# A nanobody against the rhodanese domain of tRNA 2-selenouridine synthase

The starting design was a 116-residue nanobody (VHH) seated on a largely helical face of the rhodanese domain of tRNA 2-selenouridine synthase from Escherichia coli O81. All the complexes described here were modeled, and the binding outcomes were predicted from them rather than measured.

Target sequence: LIADTPIIDVRAPIEFEQGAMPAAINLPLMNNDERAAVGICYKQQGSDAALALGHKLVAGEIRQQRIDAWRAACLQNPHGILCCARGGQRSHIVQRWLHDAGIDYPLVEGGYKALRQTAIQATI

Starting nanobody: QLQLVESGGGLVQAGGSLRLSCTASGSVSVMGWFRQGPGKEREFVAVIFIPGGRTYYVDSVKGRFTISRDNAKNTLYLQMNSLKSEDTAVYYCAAVAADDLDEDYWGKGTRVTVSS

Co-folded model of the target and the binder:
């Protein structure tokens, strides 16, 4: 079930450390500092500007290194899912980049919070 | 509580240069500059990531502005060359504390006016 499903969690390490599904591994789209910078930009200029900065920060060799890590994890876990925070934008970006690299991989709508809610209800 | 103090703003002719400074009172992991022009939202200008020293700039200032840091003085710099009237703004230093990545800190701003 959900507890048996491999989860690739693309949230920043600080988010992952604050709470994660037991089987999840953390392969972030943005590291903690990158997330912080993009977050400030979001507060000041809104989502379009934050997205543009994020694409500048995770580009070139950095982007390719992260794509390679996700690809390896997806191949090792063919029945897994991508997960991020509630808004889901980061997992959709990763899913799109994986698709462009030849891998179709599902994601969790509603992110980590949706997974945690389902796991809590299944235990009761 | 992290404090940021900017200095170096002023009046400068178009084509001229100015260097802004921002001194942080504590340990930081990310520092950068934002600016707010007349009637505009505060916009991103440049960022430096303290680990590794990576820098990024908004396209409109690329090649003209250089962000840098003096670790010994805990001071961020923005060297502004080839200034244009569109660079007129209040420039704000912003930072993320090394021990609290969810909290952003801001200086009070320093005004730059570029005359034609």
């Amino acid at each position: 079930l959900i507890a048996d499903t491999p989860i690739i969690d693309v949230r920043a390490p600080i988010e992952f450390e604050q709470g994660a599904m037991p089987a999840a591994i953390n392969l972030p789209l943005m590291n903690n500092d990158e997330r912080a910078a993009v977050g400030i930009c979001y507060k000041q200029q809104g989502s379009d500007a934050a997205l543009a900065l994020g694409h500048k920060l995770v580009a070139g060799e950095i982007r390719q290194q992260r794509i390679d890590a996700w690809r390896a994890a997806c191949l090792q876990n063919p029945h897994g899912i991508l997960c991020c925070a509630r808004g889901g934008q980061r997992s959709h970006i990763v899913q799109r980049w994986l698709h462009d690299a030849g891998i179709d991989y599902p994601l969790v709508e509603g992110g980590y919070k949706a997974l945690r809610q389902t796991a809590i209800q299944a235990t009761i | 509580q992290l404090q940021l103090v900017e200095s170096g703003g002023g009046l400068v002719q178009a084509g001229g240069s100015l260097r802004l400074s921002c001194t942080a009172s504590g340990s930081v992991s990310v520092m950068g500059w934002f600016r707010q022009g007349p009637g505009k939202e505060r916009e991103f200008v440049a960022v430096i990531f303290i680990p590794g020293g990576r820098t990024y700039y908004v396209d409109s200032v690329k090649g003209r502005f250089t962000i840098s840091r003096d670790n010994a003085k805990n001071t961020l710099y923005l060297q502004m060359n080839s200034l244009k009237s569109e660079d007129t703004a209040v420039y704000y230093c912003a930072a993320v504390a090394a021990d609290d990545l969810d909290e952003d800190y801001w200086g009070k701003g320093t005004r730059v006016t570029v005359s034609s």

Numbering runs sequentially along each chain and follows no antibody scheme. Binder F34 and W106 lay against target I40 and Q44, while binder F49 spanned target D33, E34, A37 and L57. Binder Y56 covered target K56 and L57, and binder S29 and V30 both met target D33. Salt bridges joined binder R54, D59, D102 and D104 to target E34, K56, R35 and K43, respectively.

Each variant carried mutations in the binder and was compared with its parent, the best design up to that point.

## 1. S29A/D104S

Predicted affinity was far lower for S29A/D104S. In the parent, S29 donated or accepted a hydrogen bond at target D33, and D104 rested on target I40 while pairing with target K43. Alanine has no hydroxyl and serine no charge, so both polar links were at risk. The variant could not be placed reliably on the target, and the two effects could not be separated.

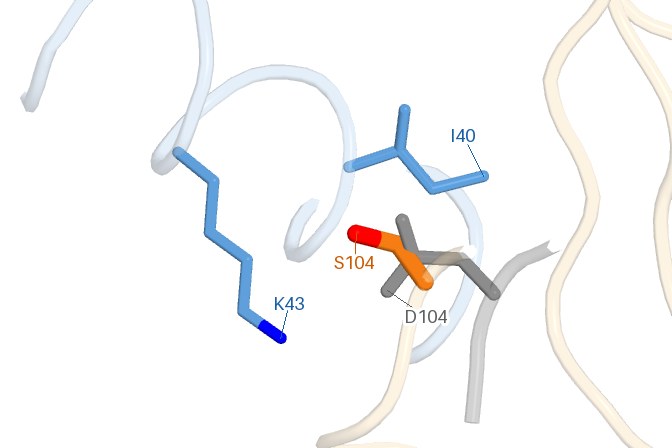
The D104S site, with the old side chain in gray, the new one in orange and target I40 and K43 in blue. Throughout, dashed lines are the polar contacts of just the one model drawn; the text goes by what most predictions agree on, which may be fewer bonds.

## 2. V30K

V30K was strongly disfavored by the calculation. Valine had sat against target D33, and with lysine no dependable binding mode emerged. A positive charge near an aspartate looks attractive, but the site may have lacked room for a long side chain that needs to stay hydrated.

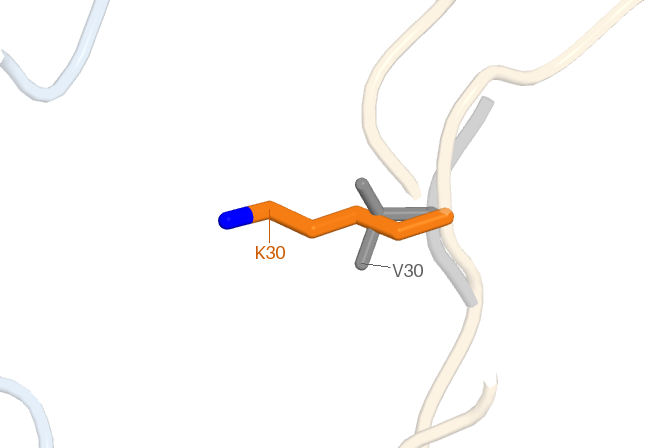
V30K, with the old binder laid onto the new pose and no target residue close enough to draw.

## 3. M31E/P51R

M31E/P51R slightly outperformed the starting design in silico and became the parent. Neither residue at binder position 31 held a steady target contact. P51 had only grazed target D33, and the arginine found no lasting partner, so the contacts did not explain this small gain.

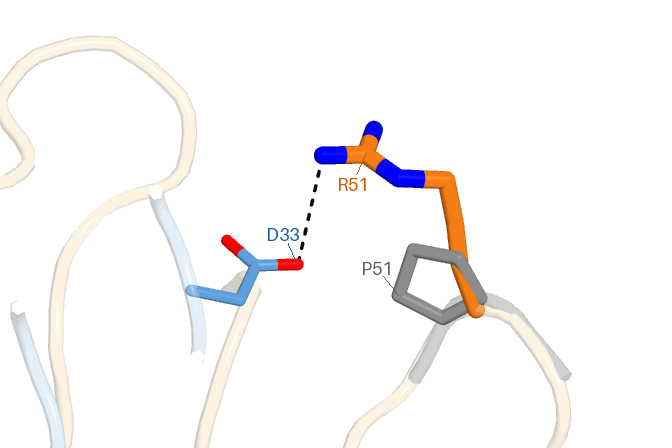
P51R shown with target D33.

## 4. S29A/R51K

Predicted affinity was essentially unchanged by S29A/R51K, and the parent was kept. The hydrogen bond from binder S29 to target D33 gave way to a faint touch from alanine, while lysine, like arginine, made no persistent contact at position 51. Neither the hydroxyl nor the choice of basic residue seemed important here.

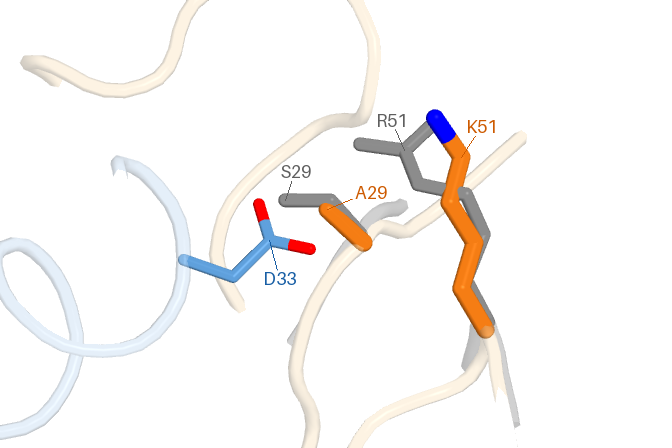
S29A and R51K shown with target D33.

## 5. S29A

On its own, S29A was neither favored nor disfavored, and it was not carried forward. The hydrogen bond to target D33 disappeared again at no apparent cost. This suggested that the large loss in variant 1 came from D104S or from the combination, although that variant had a different parent.

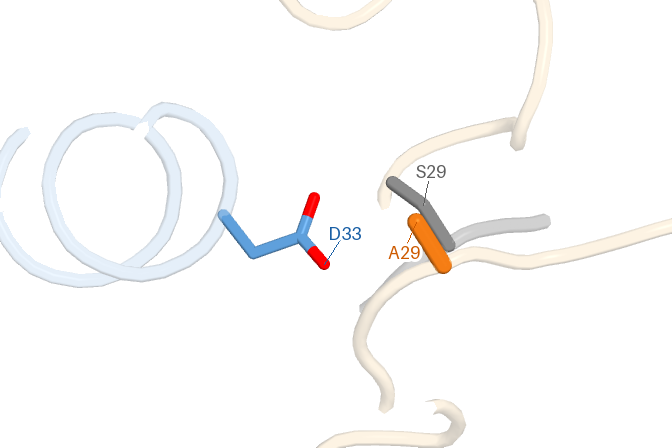
S29A beside target D33.

## 6. R54F/D104Q

R54F/D104Q was expected to reduce affinity. Binder R54 had paired with target E34 and leaned on target I62, whereas phenylalanine lay against target L57. Glutamine at 104 stayed against target I40 and K43 and hydrogen-bonded to the backbone of target G39, but could not form a salt bridge.

Contacts also shifted elsewhere, with target Q44, for example, losing binder F34 and gaining a hydrogen bond from binder R42. Removing two charge pairs probably outweighed the additions, though neither mutation was tested alone.

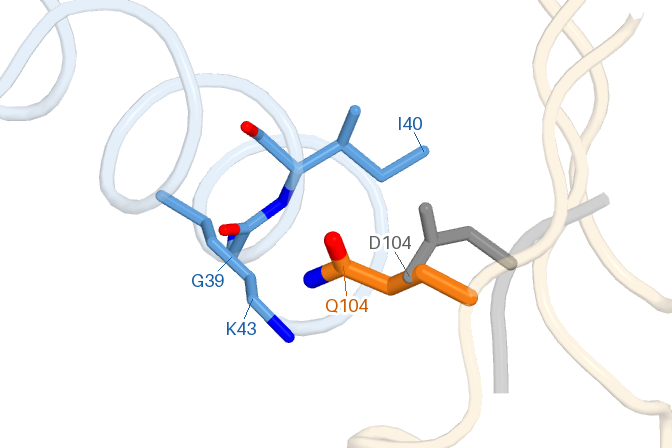
D104Q among target G39, I40 and K43.

## 7. Y56V/V96M

The Y56V/V96M variant underperformed in silico. Both positions kept their partners: binder 56 still met target K56 and L57, and binder 96 still met target A36 and I40. Binder F49 lost target A37, although R54 and L101 of the binder gained some packing. Valine may have covered less surface than the aromatic ring, or methionine may have crowded the helix, but the contacts did not settle which.

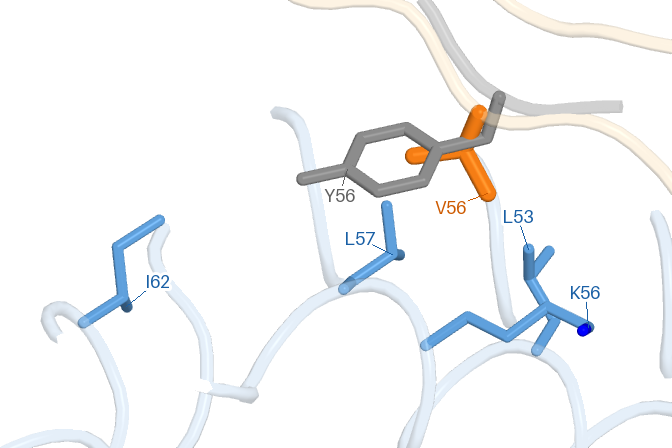
Y56V with target L53, K56, L57 and I62.

## 8. V30K/L101V

With V30K/L101V, predicted affinity fell sharply. The parent's V30 and L101 had touched target D33 and N32, respectively, and the variant gave no trustworthy pose. V30K alone had done the same to the starting design, so lysine was the likely cause, leaving the effect of L101V unknown.

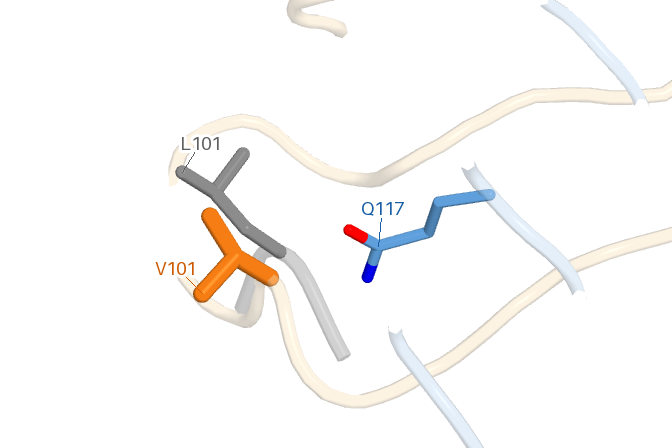
L101V and target Q117, with the old binder superimposed on the new pose.

## 9. S29A/F49I

The calculation disfavored S29A/F49I. Alanine again only brushed target D33. Isoleucine at 49 kept target D33 and E34 but no longer reached target A37 and L57, the nonpolar partners of the phenyl ring. Since S29A had been neutral in this parent, the shorter reach of isoleucine was the more plausible explanation.

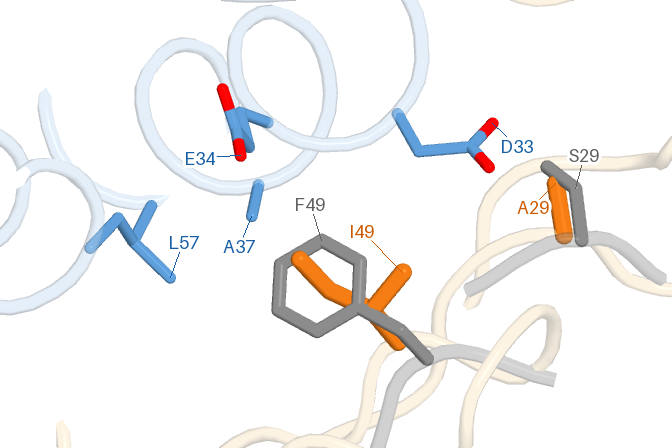
F49I and S29A with target D33, E34, A37 and L57.

## 10. S29N/V30H

S29N/V30H underperformed by a wide margin in silico. Two small binder residues that had met target D33 were both enlarged, and the resulting complex was too uncertain for its contacts to be read. Together with the lysine variants, this suggested that position 30 tolerated large polar side chains poorly, although asparagine at 29 could have contributed.

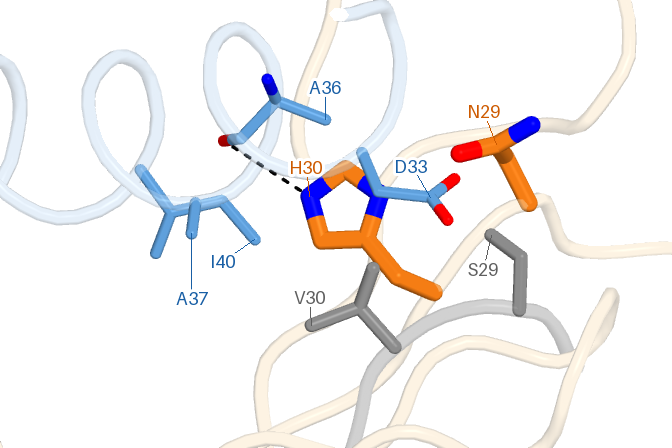
V30H and S29N with target D33, A36, A37 and I40.

## 11. F49I

F49I alone lowered predicted affinity. Position 49 again lost target A37 and L57, and binder S29 lost its hydrogen bond to target D33. New contacts from binder V30, R42 and R54 to target A37, Q44 and E34, respectively, did not make up the difference. Hydrophobicity alone was apparently insufficient: a broad, flat ring could span this patch, while a compact, branched side chain covered only part of it.

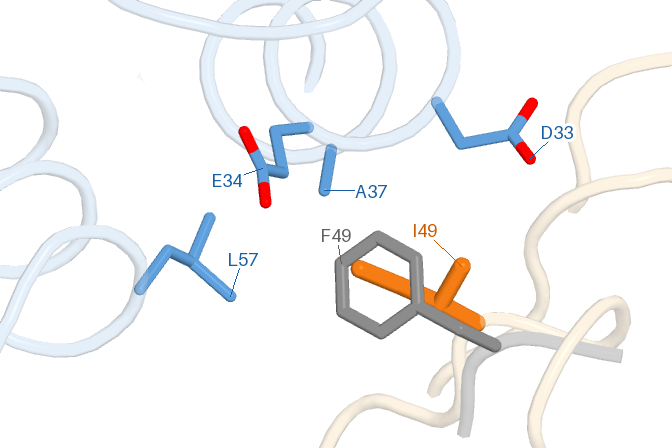
F49I with target D33, E34, A37 and L57.

## 12. V28T

V28T was slightly favored by the calculation and joined M31E/P51R in the parent. Threonine is close to valine in shape but carries a hydroxyl in place of a methyl group. Neither residue engaged the target steadily, so any benefit was presumably indirect, perhaps through the conformation or solvation of the loop.

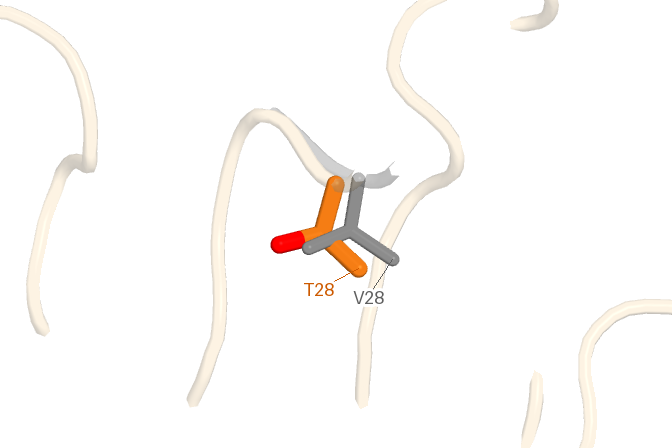
V28T, with no target residue near enough to be drawn.

## 13. F49I/R51K

F49I/R51K was expected to reduce affinity greatly. In the new parent, R51 formed a salt bridge with target D33, which lysine scarcely reached. Isoleucine again gave up target A37 and L57. Despite some added packing elsewhere, binder S29, F34 and F44 lost contacts with target D33, C41 and L53, respectively. Changing two nearby side chains may have shifted the seating of the whole nanobody.

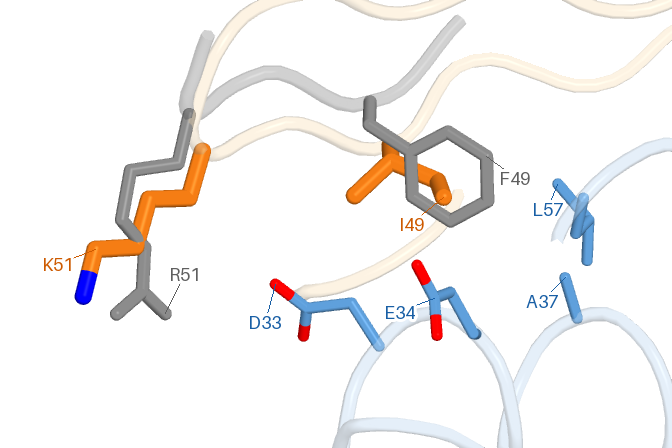
F49I and R51K with target D33, E34, A37 and L57.

## 14. E31M/R51S

E31M/R51S performed about as well as the parent in silico and was not kept. Binder position 31 still had no steady partner, serine at 51 gave up the salt bridge to target D33, and binder L101 picked up target I14. The bridge therefore seemed dispensable with F49 present, unless the other changes masked its loss.

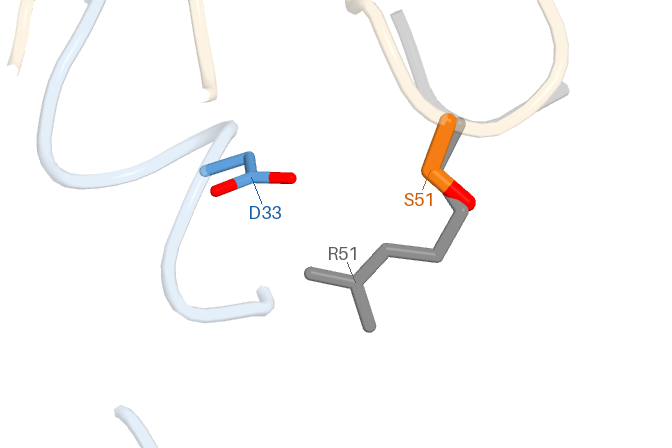
R51S shown with target D33.

## 15. S29A/G52D

Predicted affinity was higher for S29A/G52D, and both mutations were carried forward. Alanine exchanged the hydrogen bond to target D33 for a glancing contact, while binder R51 gained packing against that aspartate. Neither glycine nor aspartate at binder position 52 held a target contact.

The earlier neutrality of S29A pointed toward G52D, which might have restrained its loop and helped position R51. However, G52D was never tested alone and the parent had since changed, so the gain could be assigned only to the pair.

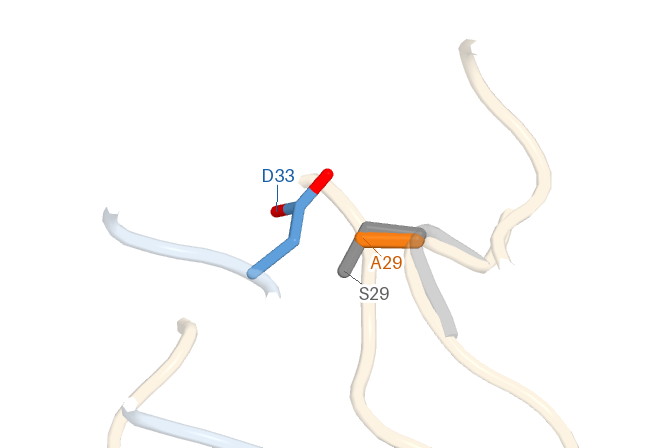
The S29A site and target D33.

## 16. F49I/V96T

F49I/V96T underperformed the new parent in silico. Isoleucine retained only target D33, and threonine kept target I40 but lost target A36. Binder R51 also stopped packing against target D33, though a few contacts formed elsewhere. The result fitted the earlier cost of F49I, so it said little about a polar group at 96.

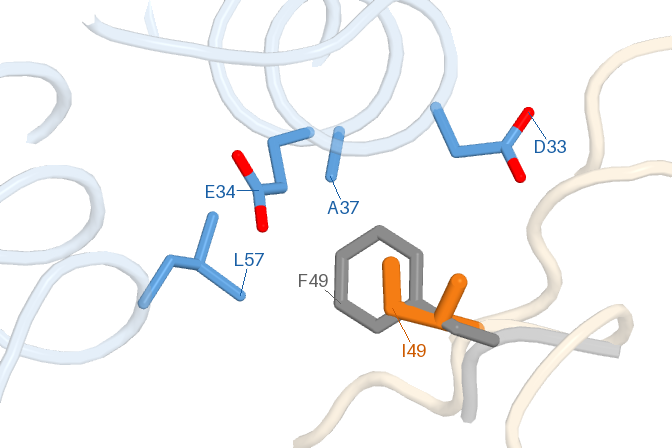
The F49I site with target D33, E34, A37 and L57.

## 17. F49I/D104P

F49I/D104P was disfavored by the calculation, and the parent stood. Isoleucine again touched only target D33, and binder R51 lost its packing there. Proline at 104 lay against target K43, without the salt bridge or the contact with target I40. Nearby, binder D102 gained a backbone hydrogen bond to target K43 and binder L101 reached target A36, which may have cushioned the change. The share due to proline could not be separated from that of F49I.

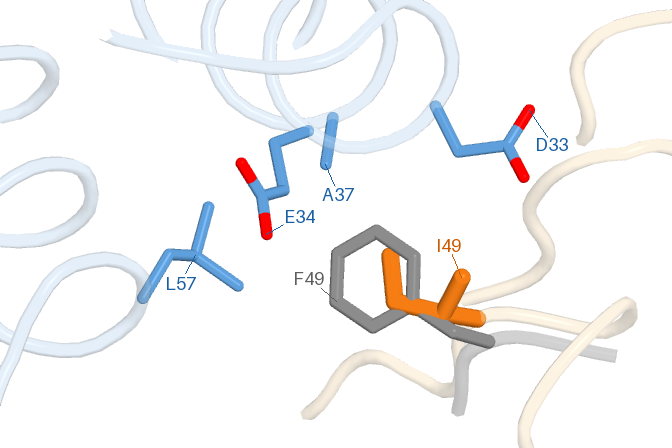
F49I alongside target D33, E34, A37 and L57.

## The final design

The best design was variant 15, which carried V28T/S29A/M31E/P51R/G52D relative to the start. Its predicted affinity was far higher than that of the starting nanobody, and its interface was modeled with confidence.

Final sequence: QLQLVESGGGLVQAGGSLRLSCTASGSTAVEGWFRQGPGKEREFVAVIFIRDGRTYYVDSVKGRFTISRDNAKNTLYLQMNSLKSEDTAVYYCAAVAADDLDEDYWGKGTRVTVSS

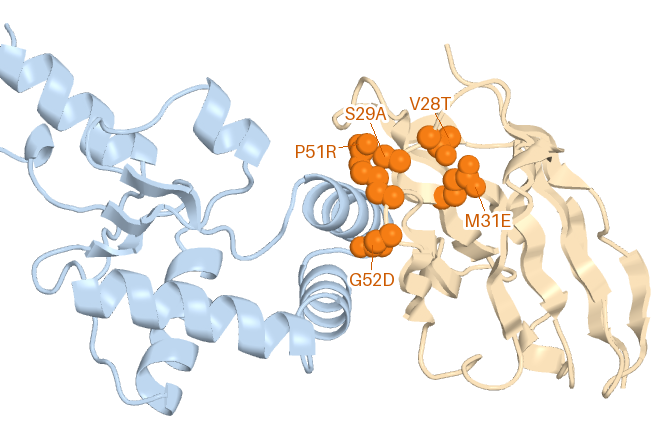
The whole final complex, with the target in pale blue, the binder in pale orange and the side chains that differ from the start as orange spheres.

## What this target wants from a binder

The predictions favored keeping the aromatic and nonpolar cover over the target's helices. The clearest case was binder F49, whose ring reached from target D33 and E34 to A37 and L57. Compact valine suited binder position 30, against target D33. Binder Y56, on target K56 and L57, and V96, on target A36 and I40, also appeared worth keeping, though they were changed only in double mutants. Binder F34, F44 and W106 supplied further packing but were never varied.

Around this core, the favored designs kept complementary charges: binder R54 against target E34, binder D104 against target K43, and the untested binder D59 against target K56. The gains came from loop mutations at binder positions 28, 29, 31, 51 and 52, of which only R51 ended with a firm target contact. Its salt bridge seemed dispensable, as did the hydrogen bond from binder S29.

The calculation disfavored lysine at binder position 30 and isoleucine at 49, each on its own. With less certainty, because the mutations came in pairs, it also argued against histidine at 30 and against removing the charges at 54 and 104.